A tryptophan sits on one of the helices of the target, bacteriohemerythrin from Burkholderiales, in a site rich in arginines, acidic side chains and other aromatic rings. Every structure and binding outcome here is a computed prediction, and none comes from an assay.

Target sequence: MSQAAPRTRHDDIFVGFKPIDDLHHEFQSIVDALNDPAEADYGEHLLALHEHMLRHTALEEQYMLQENYPHYGVHKREHDRFVERLADMRRRFDAGDTDGVRHYAHELMGWFAAHAQNQDAPLAAYLKGEAGTR

Starting minibinder, 89 residues: GDFFEIFEELLEEFAHDPEMLRILIEELEPMMEDVDDMIDEVEEEAEKAEDGDDEEEEEAEARMRMLMKRFSQLGSFHVRAIEKLAALQ

Backbone model:
């Protein structure tokens, strides 16, 4: 045994709550497809990303409302901005600004990891504390 | 120090002071609203930057990324301050 256990949070978008982690892995898979230079269907993947985030944010917001999560307002505001940005990326892509959209898409995982660490991880801990202690 | 370091120091200094934590929470909220307003302004500027002005579009994108990151940082401090206050109550 020659290697220490890996550190969990600096390595990925993992928050430790499976329904949210599944959404995070789907997000990463779509962004990987967007950033693959061999991928031909960029507009389709951009639509898929936008639709994923609509579902993703709705599910997290449902958890927050059902469990009376105290940080709902700030968390939802970040969701709304993210969704607005994706809608804007689609508009710019449709208008022919493909280089600008591709550049922004390369930055999406960094932005998403920050959201996951700053907002989703506390949510996941809250959901586990409300459910797991019983 | 920079913006992030200032709030880290405030949160640590006031970790056991509920009155100061309430003040910090109340100050963070309008700062987050100001960042939201700046994001709206950047989006309006990007819409006015018509086809062919690539430098203006790139500047707007960089400002957008910085502002969204700043909003997320403020949100992190807001969450942490509220949770520290709740633990003292």
């Amino acid at each position: 045994m020659s290697q220490a256990a890996p550190r969990t949070r600096h390595d990925d978008i993992f928050v430790g709550f499976k329904p949210i982690d599944d959404l995070h892995h789907e997000f990463q898979s779509i962004v990987d497809a967007l950033n693959d230079p061999a991928e031909a269907d960029y507009g389709e993947h951009l639509l898929a990303l936008h639709e994923h985030m609509l579902r993703h944010t709705a599910l997290e917001e449902q958890y927050m409302l059902q469990e009376n999560y105290p940080h709902y307002g700030v968390h939802k505001r970040e969701h709304d901005r993210f969704v607005e940005r994706l809608a804007d990326m689609r508009r710019r892509f449709d208008a022919g600004d493909t280089d600008g959209v591709r550049h922004y898409a390369h930055e999406l995982m960094g932005w998403f990891a920050a959201h996951a660490q700053n907002q989703d991880a506390p949510l996941a801990a809250y959901l586990k504390g409300e459910a797991g202690t019983r | 120090g920079d913006f992030f370091e200032i709030f880290e120091e405030l949160l640590e200094e006031f970790a056991h002071d509920p009155e100061m934590l309430r003040i910090l929470i109340e100050e963070l909220e309008p700062m987050m609203e100001d960042v939201d307003d700046m994001i709206d302004e950047v989006e309006e500027e990007a819409e006015k930057a018509e086809d062919g002005d690539d430098e203006e579009e790139e500047e707007a994108e960089a400002r957008m990324r910085m502002l969204m990151k700043r909003f997320s940082q403020l949100g992190s401090f807001h969450v942490r301050a509220i949770e520290k206050l709740a633990a003292l109550q």

Each step makes replacements in the binder and compares the variant with the working design, the best one so far.

## Step 1: position 68

Q: Is glutamate in place of Met68 likely to strengthen binding?

A: No, it probably weakens it. This third-helix replacement trades a flexible, hydrophobic side chain for a charged one. Neither version is placed reliably on the target, so contacts cannot explain the result. The starting sequence remains the working design.

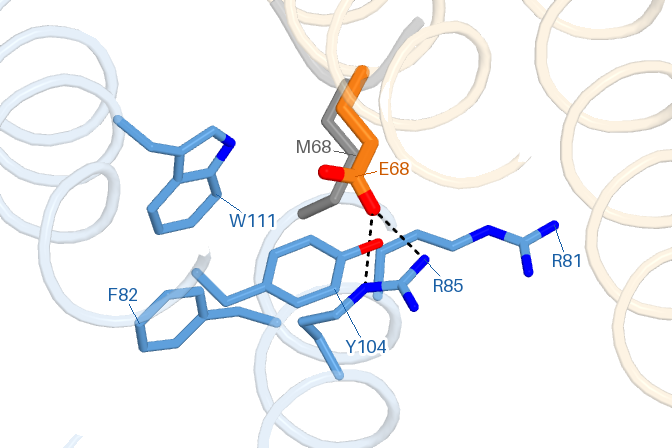
Glutamate in place of Met68 near the target's Phe82, Arg85 and Trp111, with the old side chain gray, the new one orange and target residues blue. Each close-up shows one of several predicted models, with close polar atoms joined by dashes; the description keeps to bonds found in a majority of the models.

## Step 2: positions 43, 46 and 51

Q: Should threonine in place of Glu43, tyrosine in place of Ala46 and leucine in place of Asp51 be considered a downgrade?

A: No, a predicted upgrade, and all three are kept. The binder now has a well-defined placement. Tyr46, on its second helix, lies against the target's Asp88 and Arg92 and hydrogen bonds to the arginine, using a ring and hydroxyl that alanine lacks. Thr43 on the same helix and Leu51 in a loop make no consistent contact. Two negative charges also disappear, so the credit cannot go to tyrosine alone.

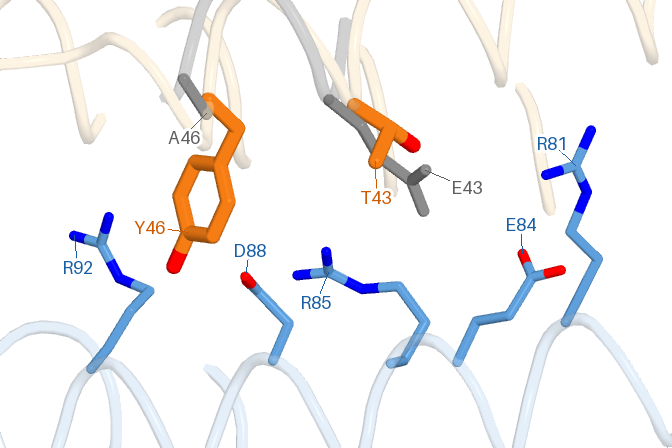
Tyrosine in place of Ala46 and threonine in place of Glu43, with the target's Glu84, Asp88 and Arg92.

## Step 3: positions 57 and 75

Q: True or false: with aspartate in place of Glu57 and asparagine in place of Gly75, the variant binds about as well as the working design?

A: False; it is predicted to bind far worse, with no dependable placement. On the third helix, Glu57 forms a salt bridge with the target's Arg92, and Gly75 grazes the target's Val74 and Gln119. Aspartate may be too short for the bridge, or asparagine too bulky for the gap. Both are dropped.

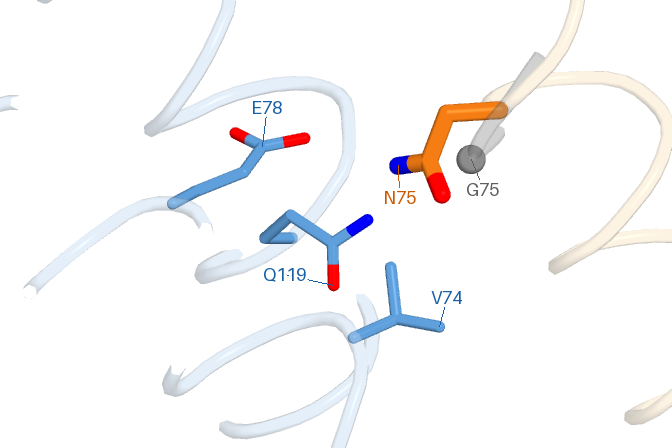
Asparagine in place of Gly75, overlaid on the earlier design's pose, with the target's Val74, Glu78 and Gln119.

## Step 4: positions 36, 65 and 72

Q: Do glutamate in place of Asp36, lysine in place of Arg65 and alanine in place of Ser72 add up to a neutral change?

A: No, they are predicted to be detrimental, and the binder's placement becomes uncertain. In the working design, which stays, Asp36 forms salt bridges with the target's Arg77 and Arg81. Arg65 rests on the target's Glu107 and Trp111, and Ser72 hydrogen bonds to its Asn118. Altered reach or the missing hydroxyl could each be responsible.

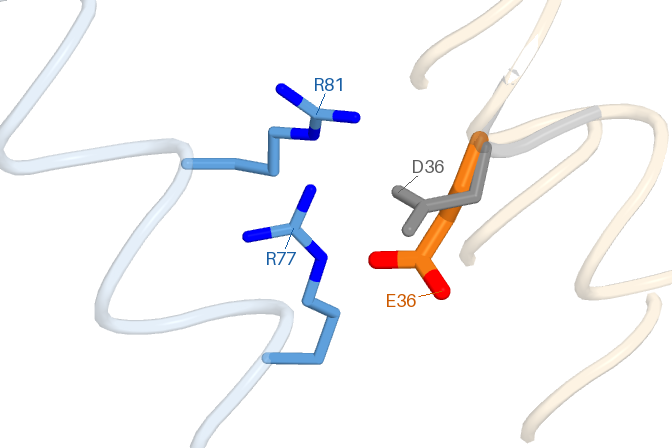
Glutamate in place of Asp36, overlaid on the earlier design's pose, with the target's Arg77 and Arg81.

## Step 5: position 61

Q: Does lysine in place of Glu61 make a poorer binder?

A: Yes, a far poorer one by prediction, and it is discarded. Glu61, on the third helix, only brushes the target's Arg92, Gly100 and His103, yet the lysine variant has no reliable placement. A positive charge so near that arginine may be repelled.

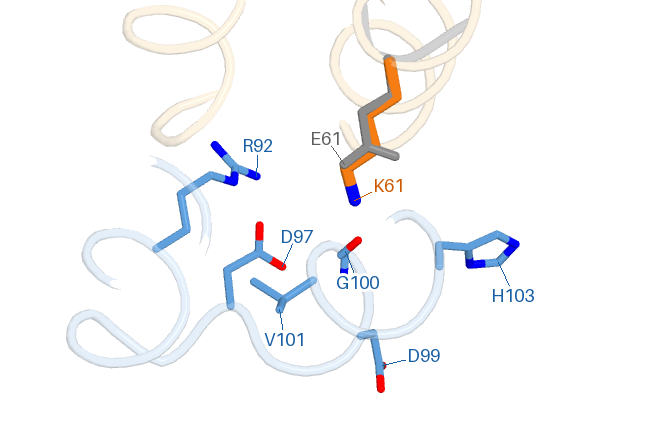
Lysine in place of Glu61, overlaid on the earlier design's pose, with the target's Arg92, Gly100 and His103.

## Step 6: position 78

Q: Is tyrosine in place of His78 likely to strengthen binding?

A: No, it probably weakens it greatly, so histidine stays. His78, on the third helix, has only a glancing contact with the target's Val74, while the variant cannot be positioned with confidence. The larger ring might crowd its neighbours, but that slight contact explains little.

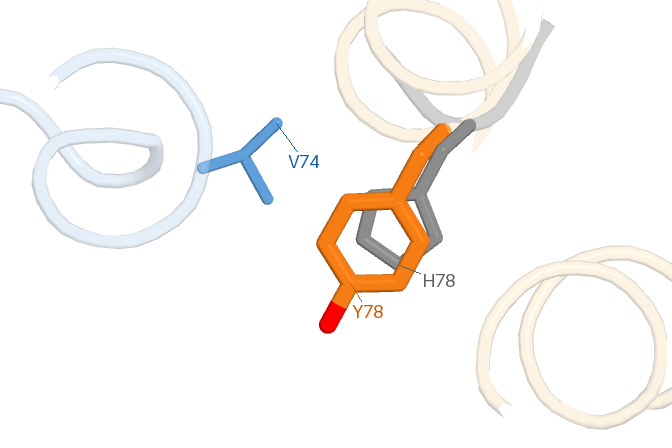
Tyrosine in place of His78, with the target's Val74.

## Step 7: positions 61 and 68

Q: Should aspartate in place of Glu61, with glutamate in place of Met68, count as a downgrade?

A: Yes, a large predicted downgrade, leaving the placement unresolved. Met68 nestles against the target's Arg85 and Trp111, and burying a carboxylate there is plausibly costly. That fits step 1, although shortening residue 61 may contribute too. Neither is kept.

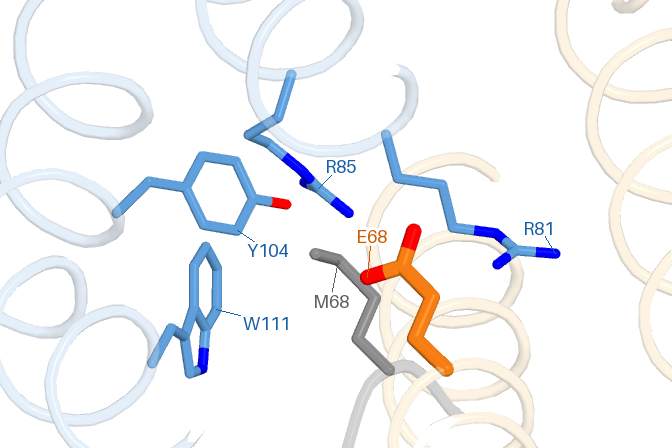
Glutamate in place of Met68, with the target's Arg81, Arg85, Tyr104 and Trp111.

## Step 8: position 58

Q: True or false: arginine in place of Glu58 leaves binding about the same?

A: False; the variant is predicted to bind better and becomes the working design. Neither side chain holds a lasting target contact from this third-helix position, so contacts do not explain the gain. Reversing the charge may ease longer-range repulsion between this acidic binder and the target's Asp99.

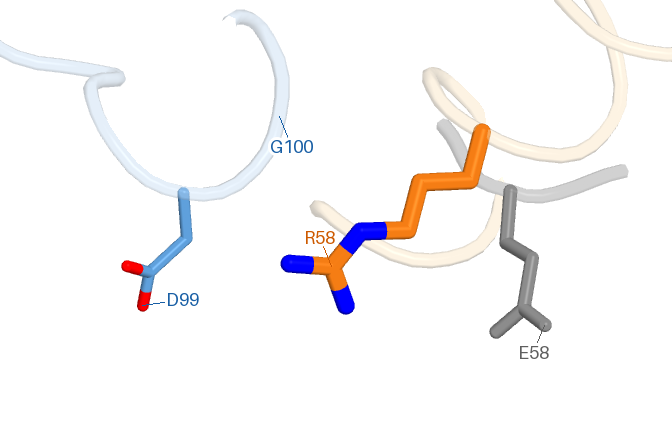
Arginine in place of Glu58, with the target's Asp99 and Gly100.

## Step 9: positions 40, 43 and 46

Q: Are tryptophan in place of Asp40, lysine in place of Thr43 and aspartate in place of Tyr46 neutral as a set?

A: No, they are predicted to be highly detrimental and are rejected. With all three second-helix replacements, no clear placement survives. Asp40 had a salt bridge with the target's Arg81, which tryptophan cannot make, and Thr43 skimmed the target's Glu84. Aspartate at 46 removes the ring lying on the target's Asp88 and Arg92 and could repel the former. Their separate shares are unknown.

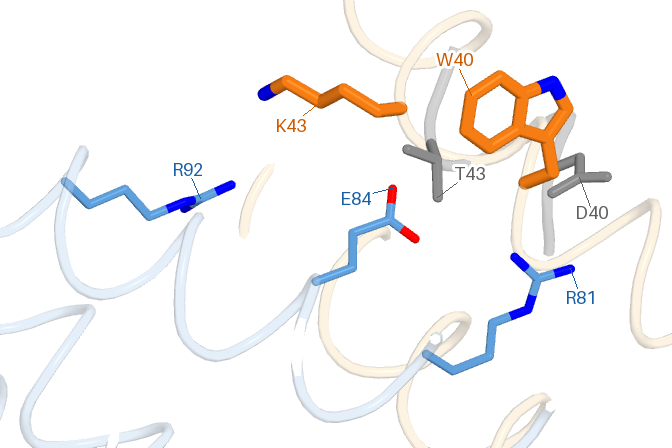
Tryptophan in place of Asp40 and lysine in place of Thr43, overlaid on the earlier design's pose, with the target's Arg81, Glu84 and Arg92.

## Step 10: position 79

Q: Does glutamine in place of Val79 give a poorer binder?

A: Yes, a poorer one is predicted, so valine stays. From the third helix, Val79 sits against the target's His71 and Pro122. Glutamine keeps the histidine contact and hydrogen bonds to the target's Tyr69, but loses the proline. Elsewhere, Leu51 and Arg58 reach the target's Asp97 and His103 respectively. The lost nonpolar contact apparently outweighs these additions.

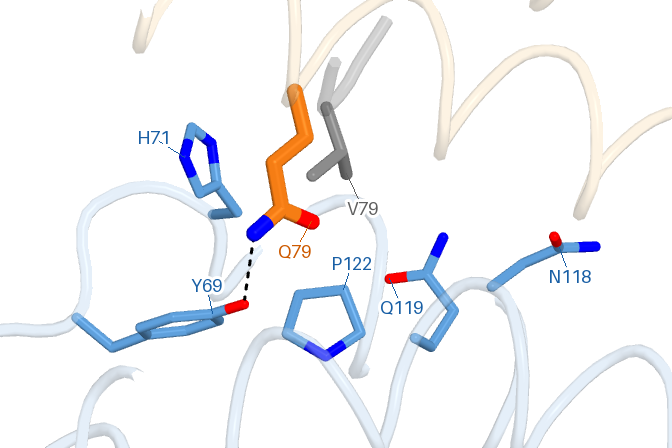
Glutamine in place of Val79, with the target's Tyr69, His71 and Pro122.

## Step 11: positions 47 and 65

Q: Are aspartate in place of Glu47 and lysine in place of Arg65 likely to strengthen binding?

A: No, they probably weaken it, and neither is retained. Glu47 lies near the target's like-charged Glu84; aspartate instead nears the target's Asp88 and forms a salt bridge with its Arg91. Lys65 keeps arginine's contacts with the target's Tyr104 and Glu107, adding a salt bridge to that glutamate and a hydrogen bond to the target's His103. These extra polar links leave the decline unexplained.

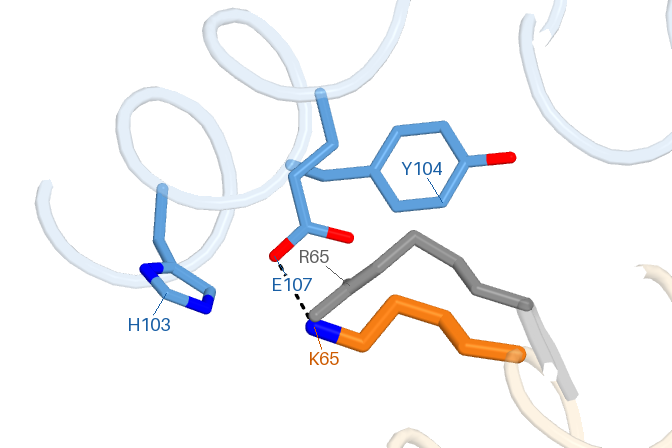
Lysine in place of Arg65, with the target's His103, Tyr104 and Glu107.

## Step 12: position 79

Q: Should isoleucine in place of Val79 be considered a downgrade?

A: No, a large predicted upgrade, and it is carried forward. Isoleucine meets the same target residues, His71 and Pro122, and its extra carbon probably fills the space more snugly. Read alongside glutamine, this suggests a preference for nonpolar bulk. Meanwhile Arg65 gains a salt bridge with the target's Glu107, and Asp36 stops leaning on the target's Arg77.

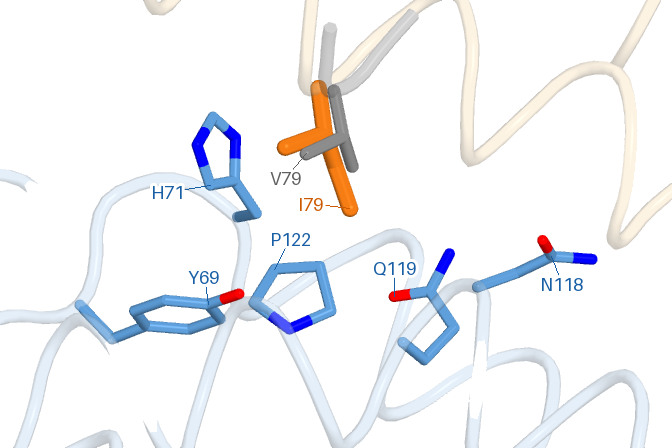
Isoleucine in place of Val79, with the target's Tyr69, His71 and Pro122.

## Step 13: positions 65 and 69

Q: True or false: threonine in place of Arg65 and isoleucine in place of Lys69 leave binding about equal?

A: False; better binding is predicted, and both join the working design. Thr65 stays against the target's Glu107, exchanging the salt bridge for a hydrogen bond. Lys69 had no regular partner, whereas Ile69 covers the target's Trp111 and Ala114, nonpolar surfaces that should suit it. Met68 also reaches the target's Phe82. A broader hydrophobic patch is a plausible cause, though neither replacement is tested alone.

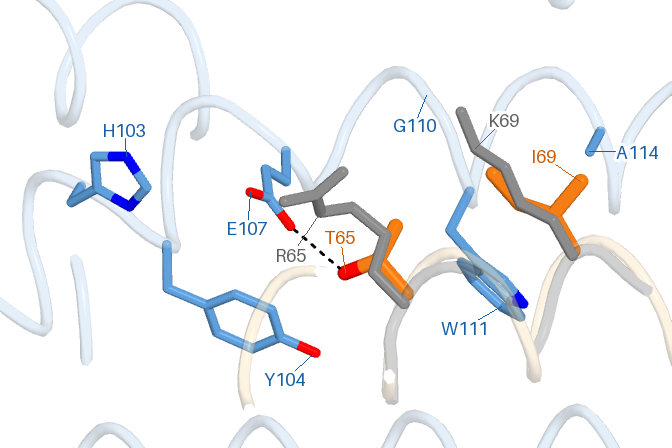
Threonine in place of Arg65 and isoleucine in place of Lys69, with the target's Glu107, Trp111 and Ala114.

## Step 14: position 83

Q: Is phenylalanine in place of Glu83 a neutral change for binding?

A: Yes, it is predicted to be neutral, and is not adopted. Late in the third helix, Glu83 hydrogen bonds to the target's His71. Phenylalanine instead spreads over the target's Tyr69, Pro122, Tyr126, Ala131 and Gly132. The binder's His78 takes up a hydrogen bond to that histidine, while Ile82 shifts from it to the target's Pro70. Gains and losses may simply cancel.

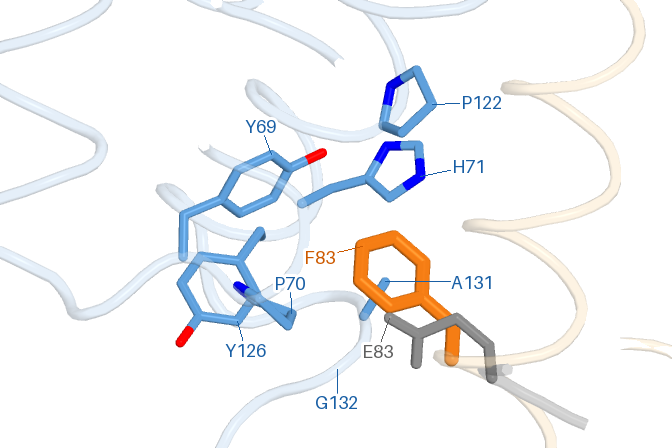
Phenylalanine in place of Glu83, with the target's Tyr69, His71, Pro122 and Tyr126.

## Step 15: position 65

Q: Does asparagine in place of Thr65 make a poorer binder?

A: No, the prediction is an equivalent one, and threonine stays. Asparagine loses the hydrogen bond to the target's Glu107 and only lightly meets that residue and Trp111. The bond therefore seems dispensable.

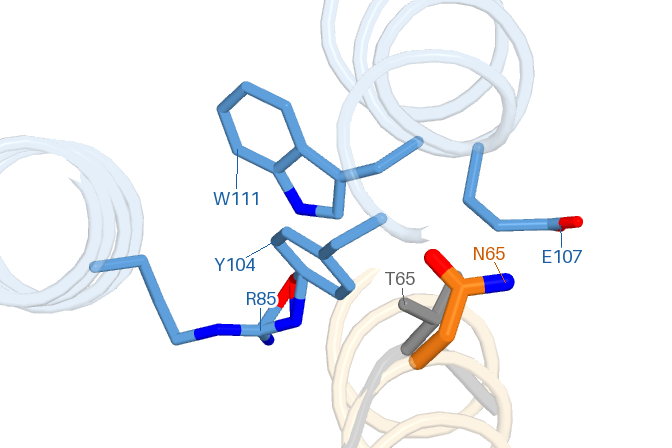
Asparagine in place of Thr65, with the target's Glu107 and Trp111.

## Step 16: positions 73, 76 and 82

Q: Are lysine in place of Gln73, glycine in place of Ser76 and tryptophan in place of Ile82 likely to strengthen binding?

A: No, they are probably neutral together, and none is kept. Residue 73 grazes the target's Asn118 either way. Glycine loosens serine's contact with that asparagine, and Ser72 loses its hydrogen bond to it but meets the target's Ala114. Tryptophan, like isoleucine, rests on the target's His71. These third-helix positions may be tolerant, or their effects may offset one another.

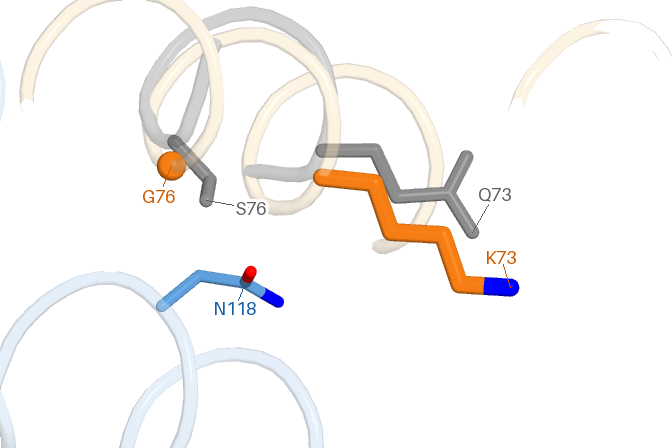
Glycine in place of Ser76 and lysine in place of Gln73, with the target's Asn118.

## Step 17: positions 31 and 83

Q: Should aspartate in place of Met31, with phenylalanine in place of Glu83, count as a downgrade?

A: No, it is predicted to be essentially a lateral move, and the working design stands. Residue 31, on the second helix, has no persistent target contact in either form. Phe83 again trades the hydrogen bond to the target's His71 for contacts including Tyr69, Pro122 and Tyr126. Since phenylalanine alone is neutral, the aspartate probably matters little.

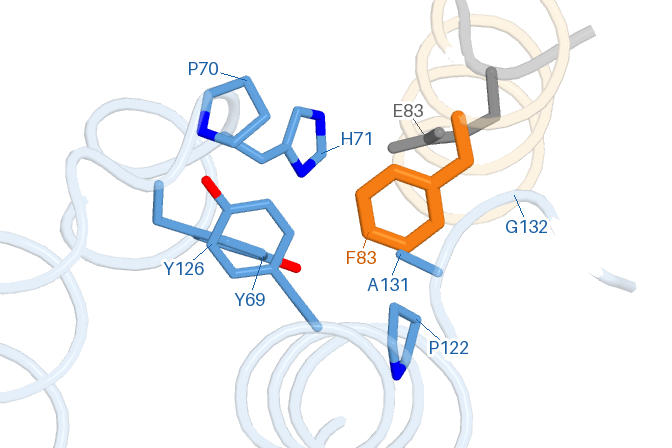
Phenylalanine in place of Glu83, with the target's Tyr69, Pro122, Tyr126 and Ala131.

## What the target wants

The best design overall comes from step 13 and carries Thr43, Tyr46, Leu51, Arg58, Thr65, Ile69 and Ile79. It is predicted to bind far better than the start, with a confidently modelled interface.

Final sequence: GDFFEIFEELLEEFAHDPEMLRILIEELEPMMEDVDDMIDEVTEEYEKAELGDDEEEREAEARMTMLMIRFSQLGSFHIRAIEKLAALQ

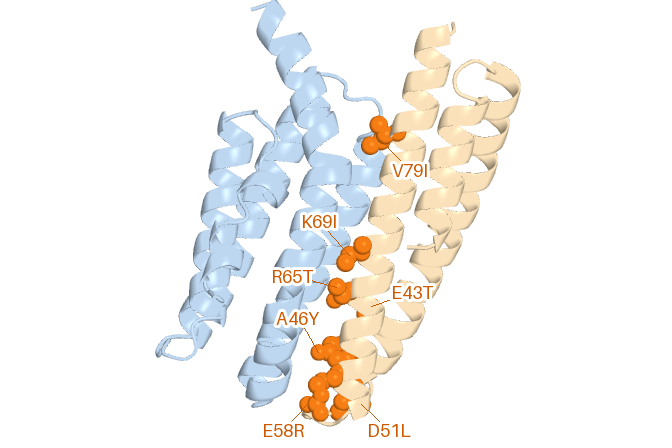
The whole final complex, with the target pale blue, the binder pale orange and side chains that differ from the start as orange spheres.

The predictions favor a nonpolar centre on the binder's third helix: Met68 and Ile69 around the target's Trp111, with Phe71 against the target's Val74, Arg77 and Glu78. The clearest single gain is isoleucine at 79, against the target's His71 and Pro122.

The favored design meets the target's arginines with acids and a ring. Asp36 pairs with Arg77 and Arg81, Asp40 with Arg81, and Glu57 with Arg92, where Tyr46 also rests and hydrogen bonds. Most support for these comes from grouped replacements. Arginine is preferred to glutamate at binder position 58, while 65 accepts threonine or asparagine and 83 accepts glutamate or phenylalanine.

The predictions argue against glutamate at binder position 68, lysine at 61, tyrosine at 78 and glutamine at 79. They also caution against counting on added contacts, since new salt bridges or a wider aromatic footprint need not improve modelled binding.